Client: The target is Staphylococcus oligoendopeptidase F, possibly one domain of it: MGLNNIFKDDEAFEAAFKEVENELGKEEQFKGHIGDSAETLYNALELEDTLGTKLEKYNVYAHLKQDQDTTNDKYTGMESRAHQLIIKFSSAWSFLVPEIYKLMKIKFNHL

The starting antibody Fv, numbered sequentially along each chain, is: VH: EVKLVESGPELKKPGETVKISCKASGFNFRFFPINWVKQAPGKGLKWMGWILVALGKPTYADDFKGRFAFSLETSASTAYLQINNLKNEDTATYFCARQPIDDPVMDYWGQGTTLTVSS VL: DIVMTQAPATLSVTPGDRVSLSCRASQSVDNDRYWYQQKSHESPRLLLKYNSQLASGIPSRFSGSGSGSDFTLTINSVEPEDVGMYYCQNQYGLTVTFGGGTKLEIK

Structure prediction before any mutation:
Amino acid sequence: MGLNNIFKDDEAFEAAFKEVENELGKEEQFKGHIGDSAETLYNALELEDTLGTKLEKYNVYAHLKQDQDTTNDKYTGMESRAHQLIIKFSSAWSFLVPEIYKLMKIKFNHL
Amino acid sequence: EVKLVESGPELKKPGETVKISCKASGFNFRFFPINWVKQAPGKGLKWMGWILVALGKPTYADDFKGRFAFSLETSASTAYLQINNLKNEDTATYFCARQPIDDPVMDYWGQGTTLTVSS
Amino acid sequence: DIVMTQAPATLSVTPGDRVSLSCRASQSVDNDRYWYQQKSHESPRLLLKYNSQLASGIPSRFSGSGSGSDFTLTINSVEPEDVGMYYCQNQYGLTVTFGGGTKLEIK
Repeated sequence: MGLNNIFKDDEAFEAAFKEVENELGKEEQFKGHIGDSAETLYNALELEDTLGTKLEKYNVYAHLKQDQDTTNDKYTGMESRAHQLIIKFSSAWSFLVPEIYKLMKIKFNHL
Repeated sequence: EVKLVESGPELKKPGETVKISCKASGFNFRFFPINWVKQAPGKGLKWMGWILVALGKPTYADDFKGRFAFSLETSASTAYLQINNLKNEDTATYFCARQPIDDPVMDYWGQGTTLTVSS
Repeated sequence: DIVMTQAPATLSVTPGDRVSLSCRASQSVDNDRYWYQQKSHESPRLLLKYNSQLASGIPSRFSGSGSGSDFTLTINSVEPEDVGMYYCQNQYGLTVTFGGGTKLEIK
């Protein structure tokens, strides 16, 4: 229930999806800088959370549309694109945990 | 006015589940890992692990990998400790404690939750 | 894992005494030495961090020292309110370890 609670229609989905695609790359301003200030950490966490939440909505919408019409290749394509964008997002933000650990002064004597 | 307020005492039987809450106020909850510490009656402090609130990422001490789970309700500034399949040796006071993101210490502690597990 | 050993298990003292509580790590530790106080029926309280830095609000009669695997909490002139348990702590990698504790009591 409530596909309209996520997006009004497929075109609203596509517009919002494109917004997030355009925002990938903004994480570059934080790489190497997580420990610079509380403000820098806060802004990185907020952007990561905002984009992650939007991507989850895309995945839910595409999956529910596919469930309603299992024969429509458009919705299989939407679900595939949402998954690919989630992978790109995860790769782009992979610096975050290591830099937080460095800020926490966690010492690793592995090598 | 930093405060950590834990849920009240629990009396349980072996095999049951308990969920202890730790409600934070007076600071930005997302910036501070929350540690959990066990103290059995008459015994010392034993670190159970922490949760990175910012990422919802728990880390468990070796002795607490299994029946123990840390979780969050970030909108309520609350951390949770769940213990499944309770055993008599789980009888203890359980503390939550705040850790500054850039300092490996526990600077503010909850009042502790007493758990008694008996047949 | 680092094992933290505290000695003695109990110290009985008179107010005004200078006392030292010992903690030994199973391997050498740098500044990763921390001390907590726990009074009866209370939560622990941070006393010292990085071996010798007093936590906020801690009286100057408390001090820390040590090197290698050994570190010491000293109370220069014990007061009656100092009765309680004292725990040392270390962090190594993702692991936090406490000592077994030393009980401080008044004769």

Consultant: Every structure and change in binding described here is predicted, not measured.

Client: What does heavy R30K+K57L with light Y50M do?

Consultant: It comes out ahead in the prediction and becomes the template. In CDR-H1, heavy K30 keeps the salt bridge to target E46. In CDR-H2, heavy L57 still meets target V97, a nonpolar neighbor that plausibly suits leucine better than lysine. Light M50, in CDR-L2, rests against target K105 where tyrosine made a hydrogen bond. No single substitution can be credited.

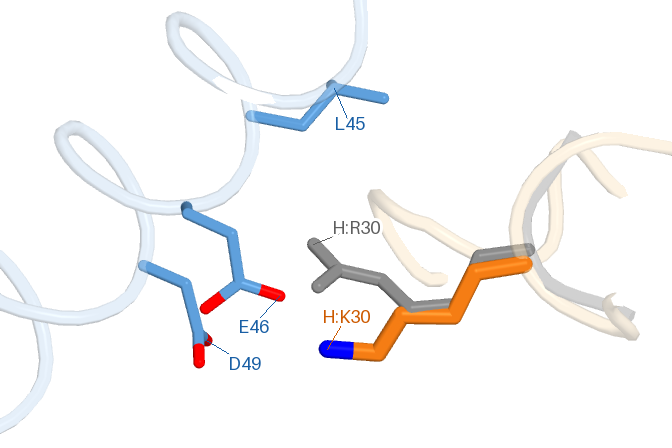
Heavy R30K near target L45, E46 and D49, with the old side chain gray, the new orange and target residues blue. Throughout, dashed lines are the polar contacts of just the one model drawn; the text counts only contacts that most of the models share.

Client: And heavy F31H with light Q91Y+G93D?

Consultant: The model finds this less likely to bind. Heavy H31 adds a hydrogen bond to target E46. In CDR-L3, light Y91 bonds to the target's M104 backbone, and light D93 trades a backbone bond with target K107 for a salt bridge to K105. But the pose shifts and heavy I101 leaves target L103 and M104, perhaps outweighing those gains.

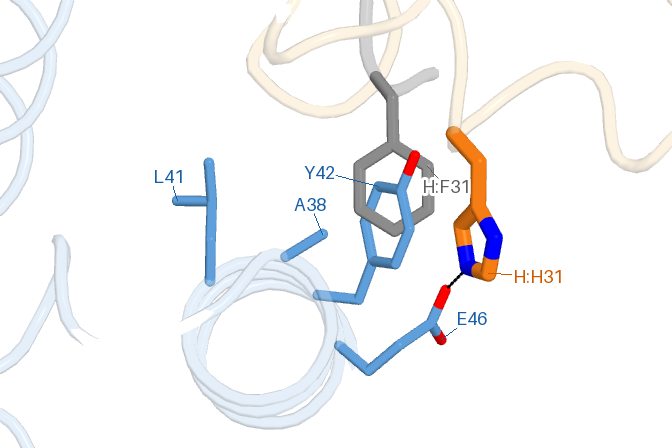
Heavy F31H beside target L41, Y42 and E46.

Client: How about heavy K30R with light M50Y+Q91Y?

Consultant: Affinity is expected to fall. Heavy R30 pairs with target D49 instead of E46. Light Y50 loses steady contact with target K105, light Y91 only grazes M104, and light Y92 leaves N109, so the cost may lie in the light chain.

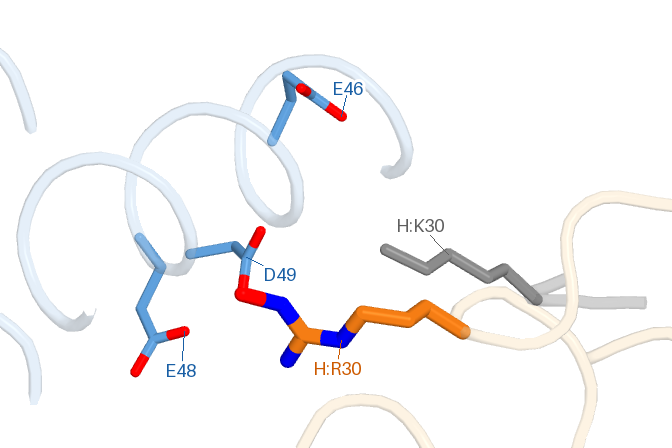
Heavy K30R near target E46, E48 and D49.

Client: Suppose it is heavy K30R+F31H with light M50Y?

Consultant: The prediction is about level with the template. Heavy R30 again pairs with target D49, heavy H31 keeps Y42, and light Y50 brushes K105. Having heavy F31H in place of light Q91Y removes the deficit, which casts some suspicion on light Y91.

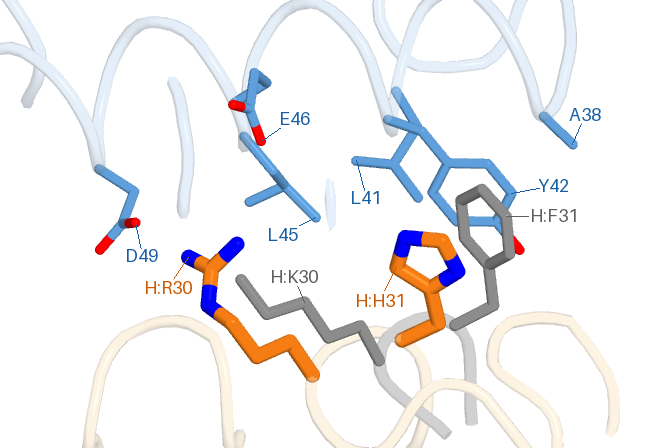
Heavy K30R+F31H with target Y42, E46 and D49.

Client: What of heavy F31Y with light M50Y+G93D?

Consultant: Expected affinity hardly changes. Heavy Y31 and light Y50 preserve the contacts with target Y42 and K105. Light D93 loses the backbone bond to target K107, while light Q91 gains one to the M104 backbone, possibly an even trade.

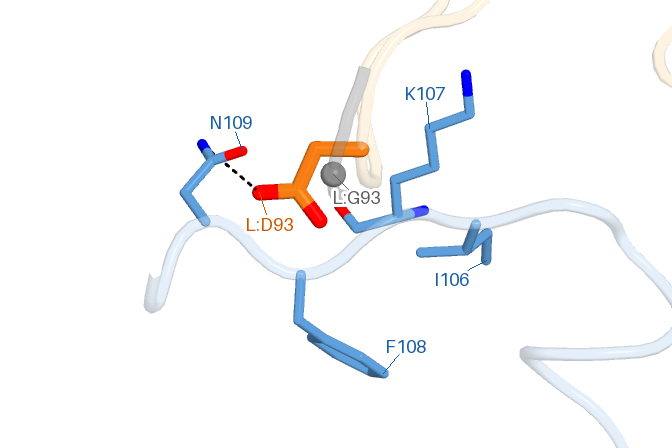
Light G93D beside target I106, K107, F108 and N109.

Client: Next is heavy W50I+P104D with light L94V.

Consultant: It falls far behind in the prediction, with no reliable placement on the target. In the template, heavy W50 covers target M104 and I106, and light L94 meets Y101 and I106. Shrinking both probably strips this hydrophobic patch of cover, and heavy P104D, in CDR-H3, may put a charge beside it.

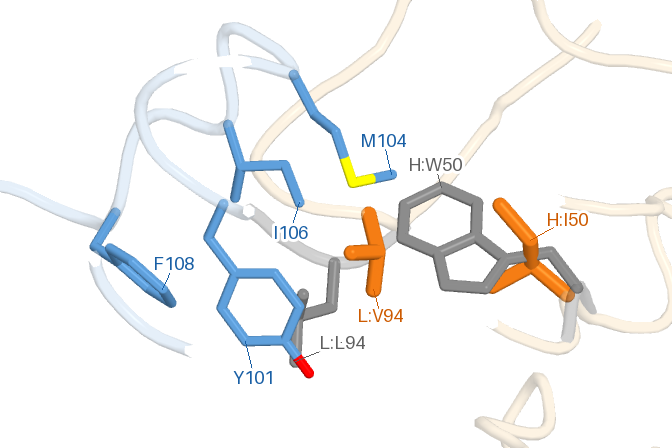
Light L94V and heavy W50I laid onto the template's pose, near target Y101, M104 and I106.

Client: And heavy F31H+L55Y+Q99N?

Consultant: This is expected to enhance affinity, and it becomes the template. Heavy L55 touched only target L45; tyrosine spans L45, V97 and I100 and hydrogen-bonds to E48, suiting a nonpolar surface with an acidic edge. Heavy H31 lies against target Y42, L45 and E46, and both it and heavy N28 bond to E46. Heavy N99, in CDR-H3, makes little contact. The pose shifts, bringing heavy L52 and L57 onto target Y101. Heavy Y55 looks important, though it isn't isolated.

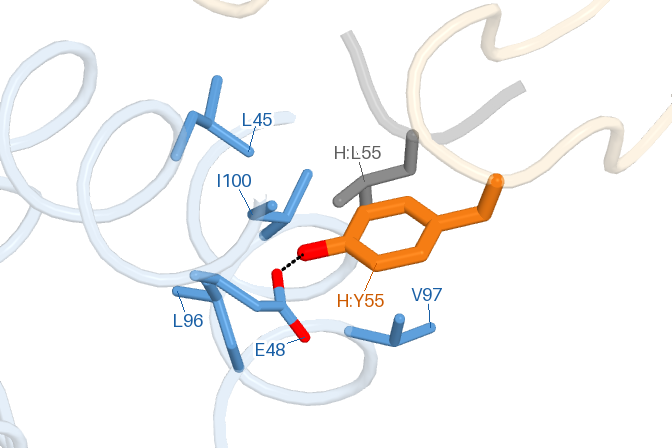
Heavy L55Y among target L45, E48, V97 and I100.

Client: How does heavy L52A with light D32T+L94I fare?

Consultant: By the model, it is far less likely to bind, and its pose is uncertain. The template has heavy L52 on target Y101, light L94 on Y101, M104, K105 and F108, and light D32, in CDR-L1, bonded to H110. Shortening one leucine and reshaping the other may undermine the hydrophobic center.

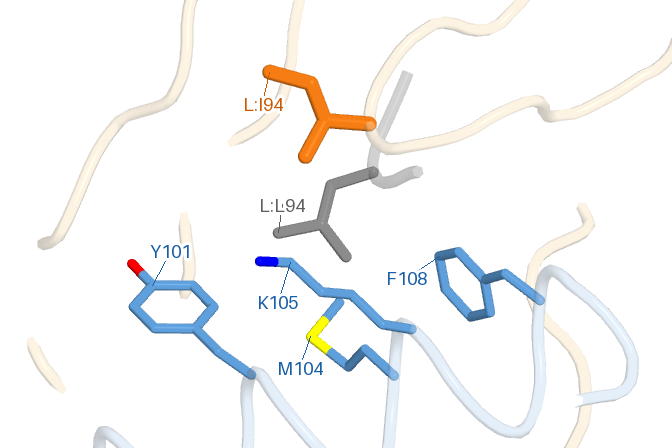
Light L94I laid onto the template's pose, near target Y101, M104, K105 and F108.

Client: What about light D32N+Q91Y+G93D?

Consultant: The prediction puts it behind. Light N32 leaves target H110 to bond with the F108 backbone, while light Y91 moves its hydrogen bond from that backbone to M104's. Light D93 keeps the backbone bond to target N109. Heavy L52 also loses target Y101, so the rearrangement may cost useful packing.

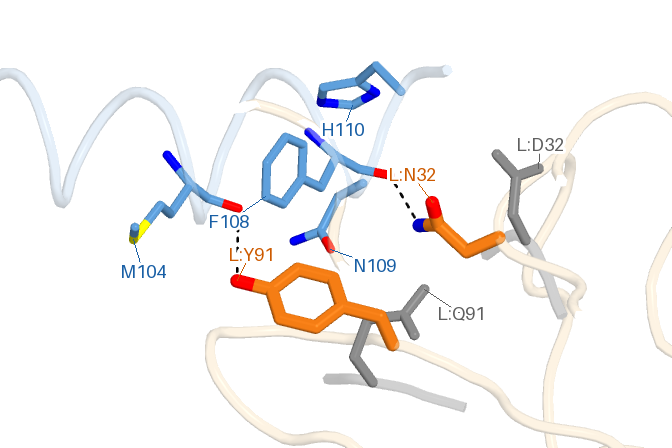
Light Q91Y+D32N with target M104, F108 and H110.

Client: Then heavy L57I+D102V with light D30T?

Consultant: That is expected to reduce affinity. Heavy I57 only skims target Y101, perhaps because its branching fits less well than leucine's. Light T30 loses the backbone bond to target H110, light N31 leaves N109, and heavy V102 stays as marginal as the aspartate.

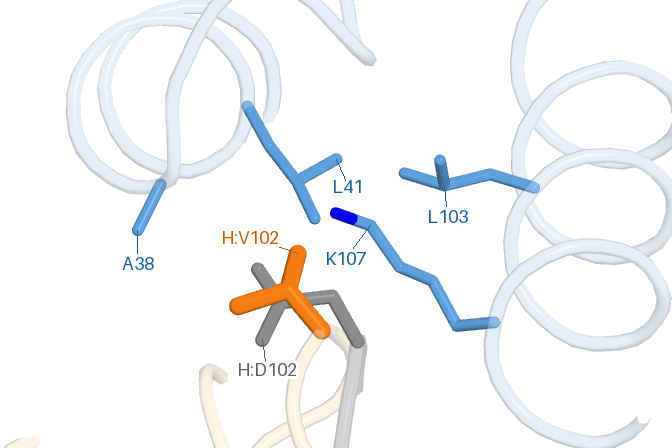
Heavy D102V near target A38, L41, L103 and K107.

Client: And light N31S+G93R+L94E?

Consultant: Predicted affinity drops sharply. Light E94 holds none of leucine's contacts with target Y101, M104, K105 and F108; a carboxylate is presumably a poor match for that largely nonpolar site. Light S31 gives up target N109, though light R93 retains its backbone bond there.

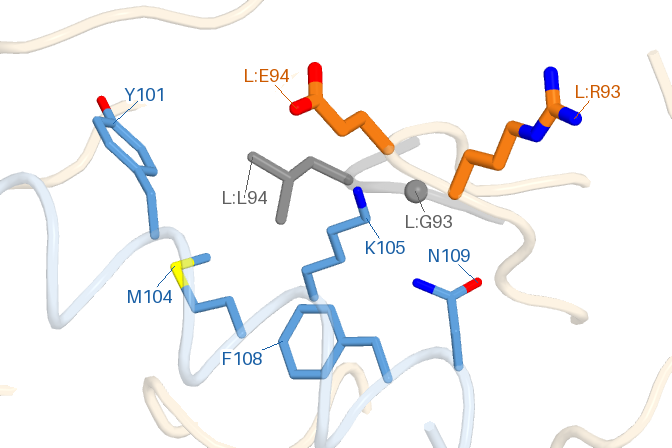
Light L94E+G93R with target Y101, M104, F108 and N109.

Client: What happens with heavy Y55R and light D30N+Y92S?

Consultant: Binding is less likely, by the model. Heavy R55 forms a salt bridge with target E48 and keeps V97 but loses L45 and I100, suggesting that charge pairing doesn't replace the ring. Light N30 drops the bond to target H110, and light position 92 remains peripheral.

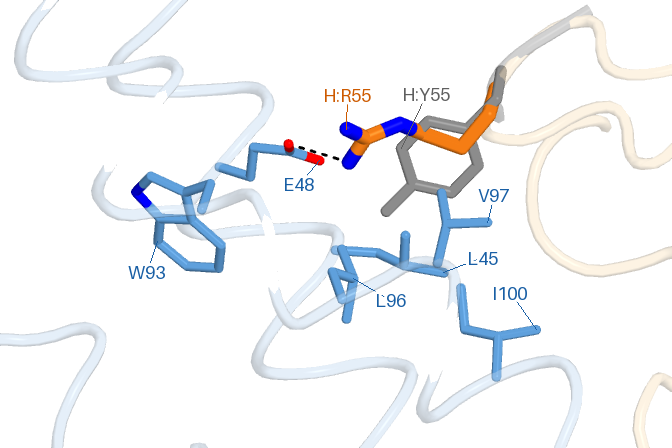
Heavy Y55R among target L45, E48, V97 and I100.

Client: How about heavy D103N with light G93Y+L94F?

Consultant: This one trails the template in the prediction. Light F94 keeps target Y101, M104 and K105 but misses F108, and light Q91 loses its bond to the F108 backbone. Light Y93 adds contact with target K105, and heavy N103 changes little. The larger rings may unsettle CDR-L3.

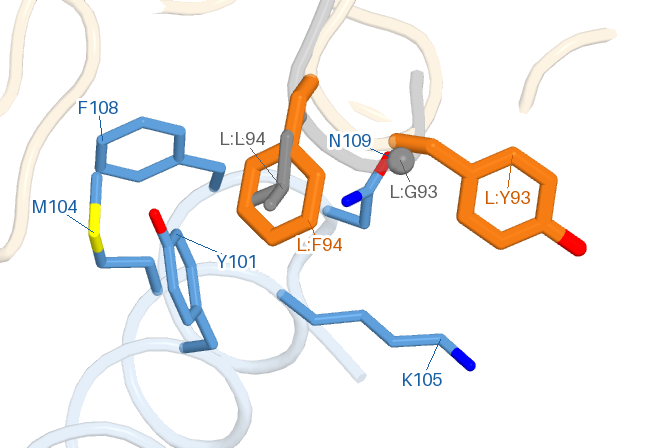
Light L94F+G93Y near target Y101, K105, F108 and N109.

Client: And heavy Y55V with light D32L+Y92S?

Consultant: Weaker binding is predicted. Heavy V55 reaches only target V97, being short and unable to hydrogen-bond with E48. Light L32 loses the polar link to target H110, and light S92 has no lasting contact, so both chains seem to give up some hold.

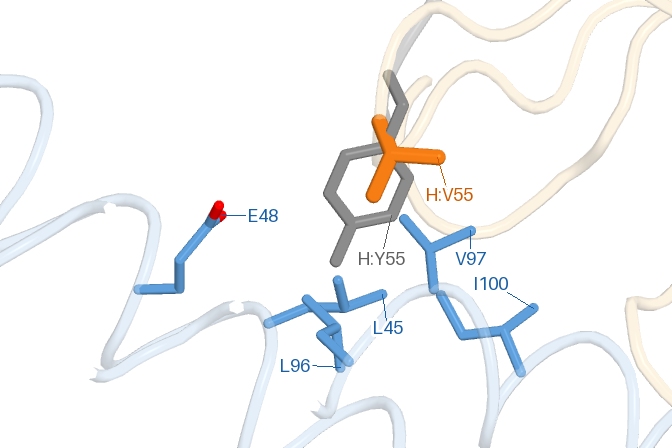
Heavy Y55V with target L45, E48, V97 and I100.

Client: What does heavy L52A+Y55F with light Y92G give?

Consultant: It comes out far behind, and the model cannot place it with confidence. Phenylalanine lacks the hydroxyl for target E48, alanine offers Y101 little, and glycine may loosen CDR-L3. Both variants with heavy L52A lose a dependable pose, which implicates it without proof.

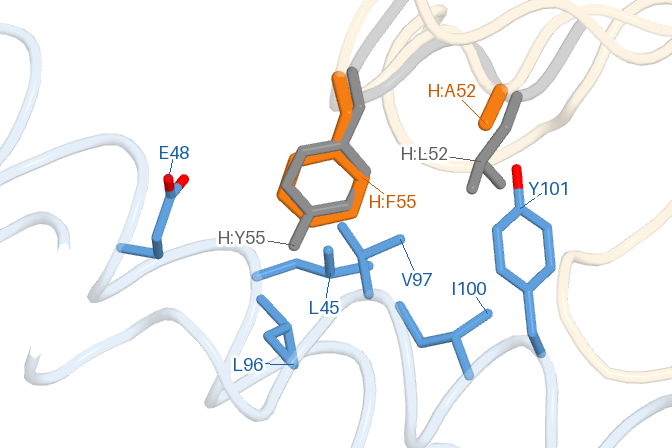
Heavy Y55F+L52A near target E48, I100 and Y101.

Client: Now heavy Y55R+L57E with light G93S?

Consultant: A large reduction in affinity is expected. Heavy R55 again pairs with target E48 while losing L45 and I100. Heavy E57 sits against target V97 and Y101, where shielding a charge from water is probably costly. Light S93 keeps its backbone bond to target N109, but light Q91 loses its bond to F108.

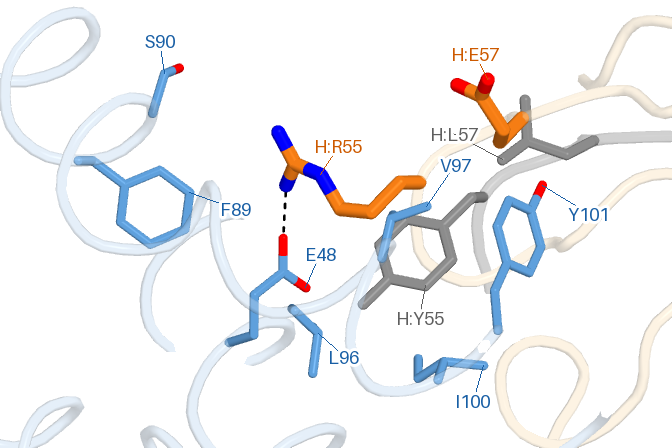
Heavy Y55R+L57E beside target E48, V97 and Y101.

Client: What about heavy N99L+D102W+P104I?

Consultant: It ranks behind in the prediction. Heavy W102 spreads across target A38, L41, Y42, L103 and K107, heavy I104 adds K107 and L111 to F108, and heavy L99 stays marginal. However, heavy H31 and light D32 lose their hydrogen bonds to target E46 and H110. The bulkier loop may displace those anchors.

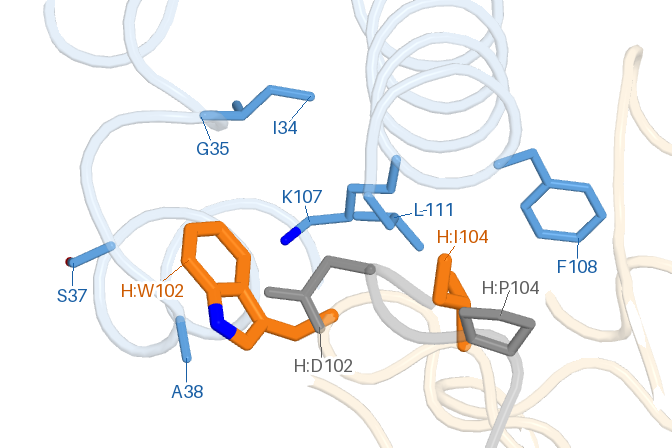
Heavy D102W+P104I near target A38, K107, F108 and L111.

Client: And heavy K30R+Y55W+P100Y?

Consultant: The model sees about the same likelihood of binding, so the template stays. Heavy W55 covers target L45, L96, V97 and I100 and still bonds to E48, much as tyrosine does. Heavy R30 keeps the salt bridge to target D49, and heavy Y100 makes only glancing contact. Heavy N28 and H31 lose their bonds to target E46, perhaps offset by added packing elsewhere.

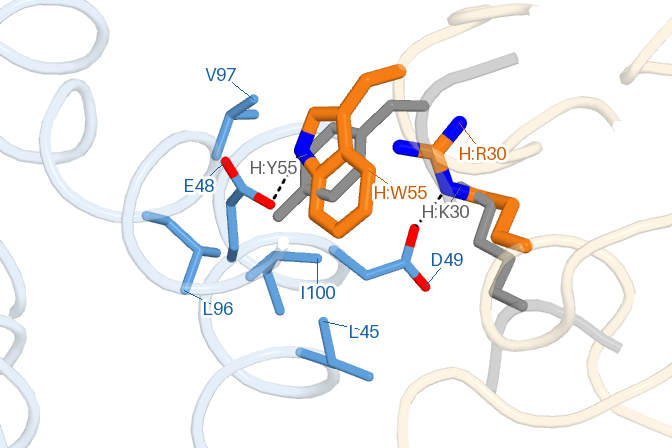
Heavy Y55W+K30R with target L45, E48, D49 and I100.

Client: Which design is best overall?

Consultant: The one carrying heavy R30K+F31H+L55Y+K57L+Q99N and light Y50M, which comes out far ahead of the start in the prediction, with a confidently modelled interface: VH: EVKLVESGPELKKPGETVKISCKASGFNFKHFPINWVKQAPGKGLKWMGWILVAYGLPTYADDFKGRFAFSLETSASTAYLQINNLKNEDTATYFCARNPIDDPVMDYWGQGTTLTVSS VL: DIVMTQAPATLSVTPGDRVSLSCRASQSVDNDRYWYQQKSHESPRLLLKMNSQLASGIPSRFSGSGSGSDFTLTINSVEPEDVGMYYCQNQYGLTVTFGGGTKLEIK

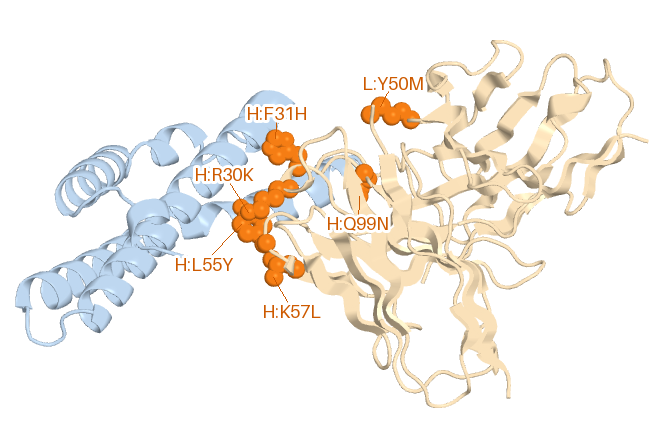
The final complex, with the target pale blue, the binder pale orange and side chains differing from the start as orange spheres.

Client: What does this target want from a binder?

Consultant: The predictions favor hydrophobic cover with polar anchors around it, though each position's role is inferred from combined substitutions. Target Y101, M104 and F108 are best served by leucines at heavy 52, heavy 57 and light 94, alongside heavy W50, I101 and P104. Heavy 55 suits an aromatic hydrogen-bond donor, tyrosine or tryptophan, that covers target L45, V97 and I100 while reaching E48.

On the acidic edge, the model favors lysine or arginine at heavy 30 for target D49, with a ring at heavy 31 against Y42; histidine there can also bond to E46. At the other end, it favors keeping light D30, N31, D32 and Q91 against target F108, N109 and H110.

The predictions discourage shrinking heavy W50 or L52, replacing light L94, putting charge at heavy 55 or 57, using tyrosine at light 91, and adding CDR-H3 bulk at the expense of existing hydrogen bonds.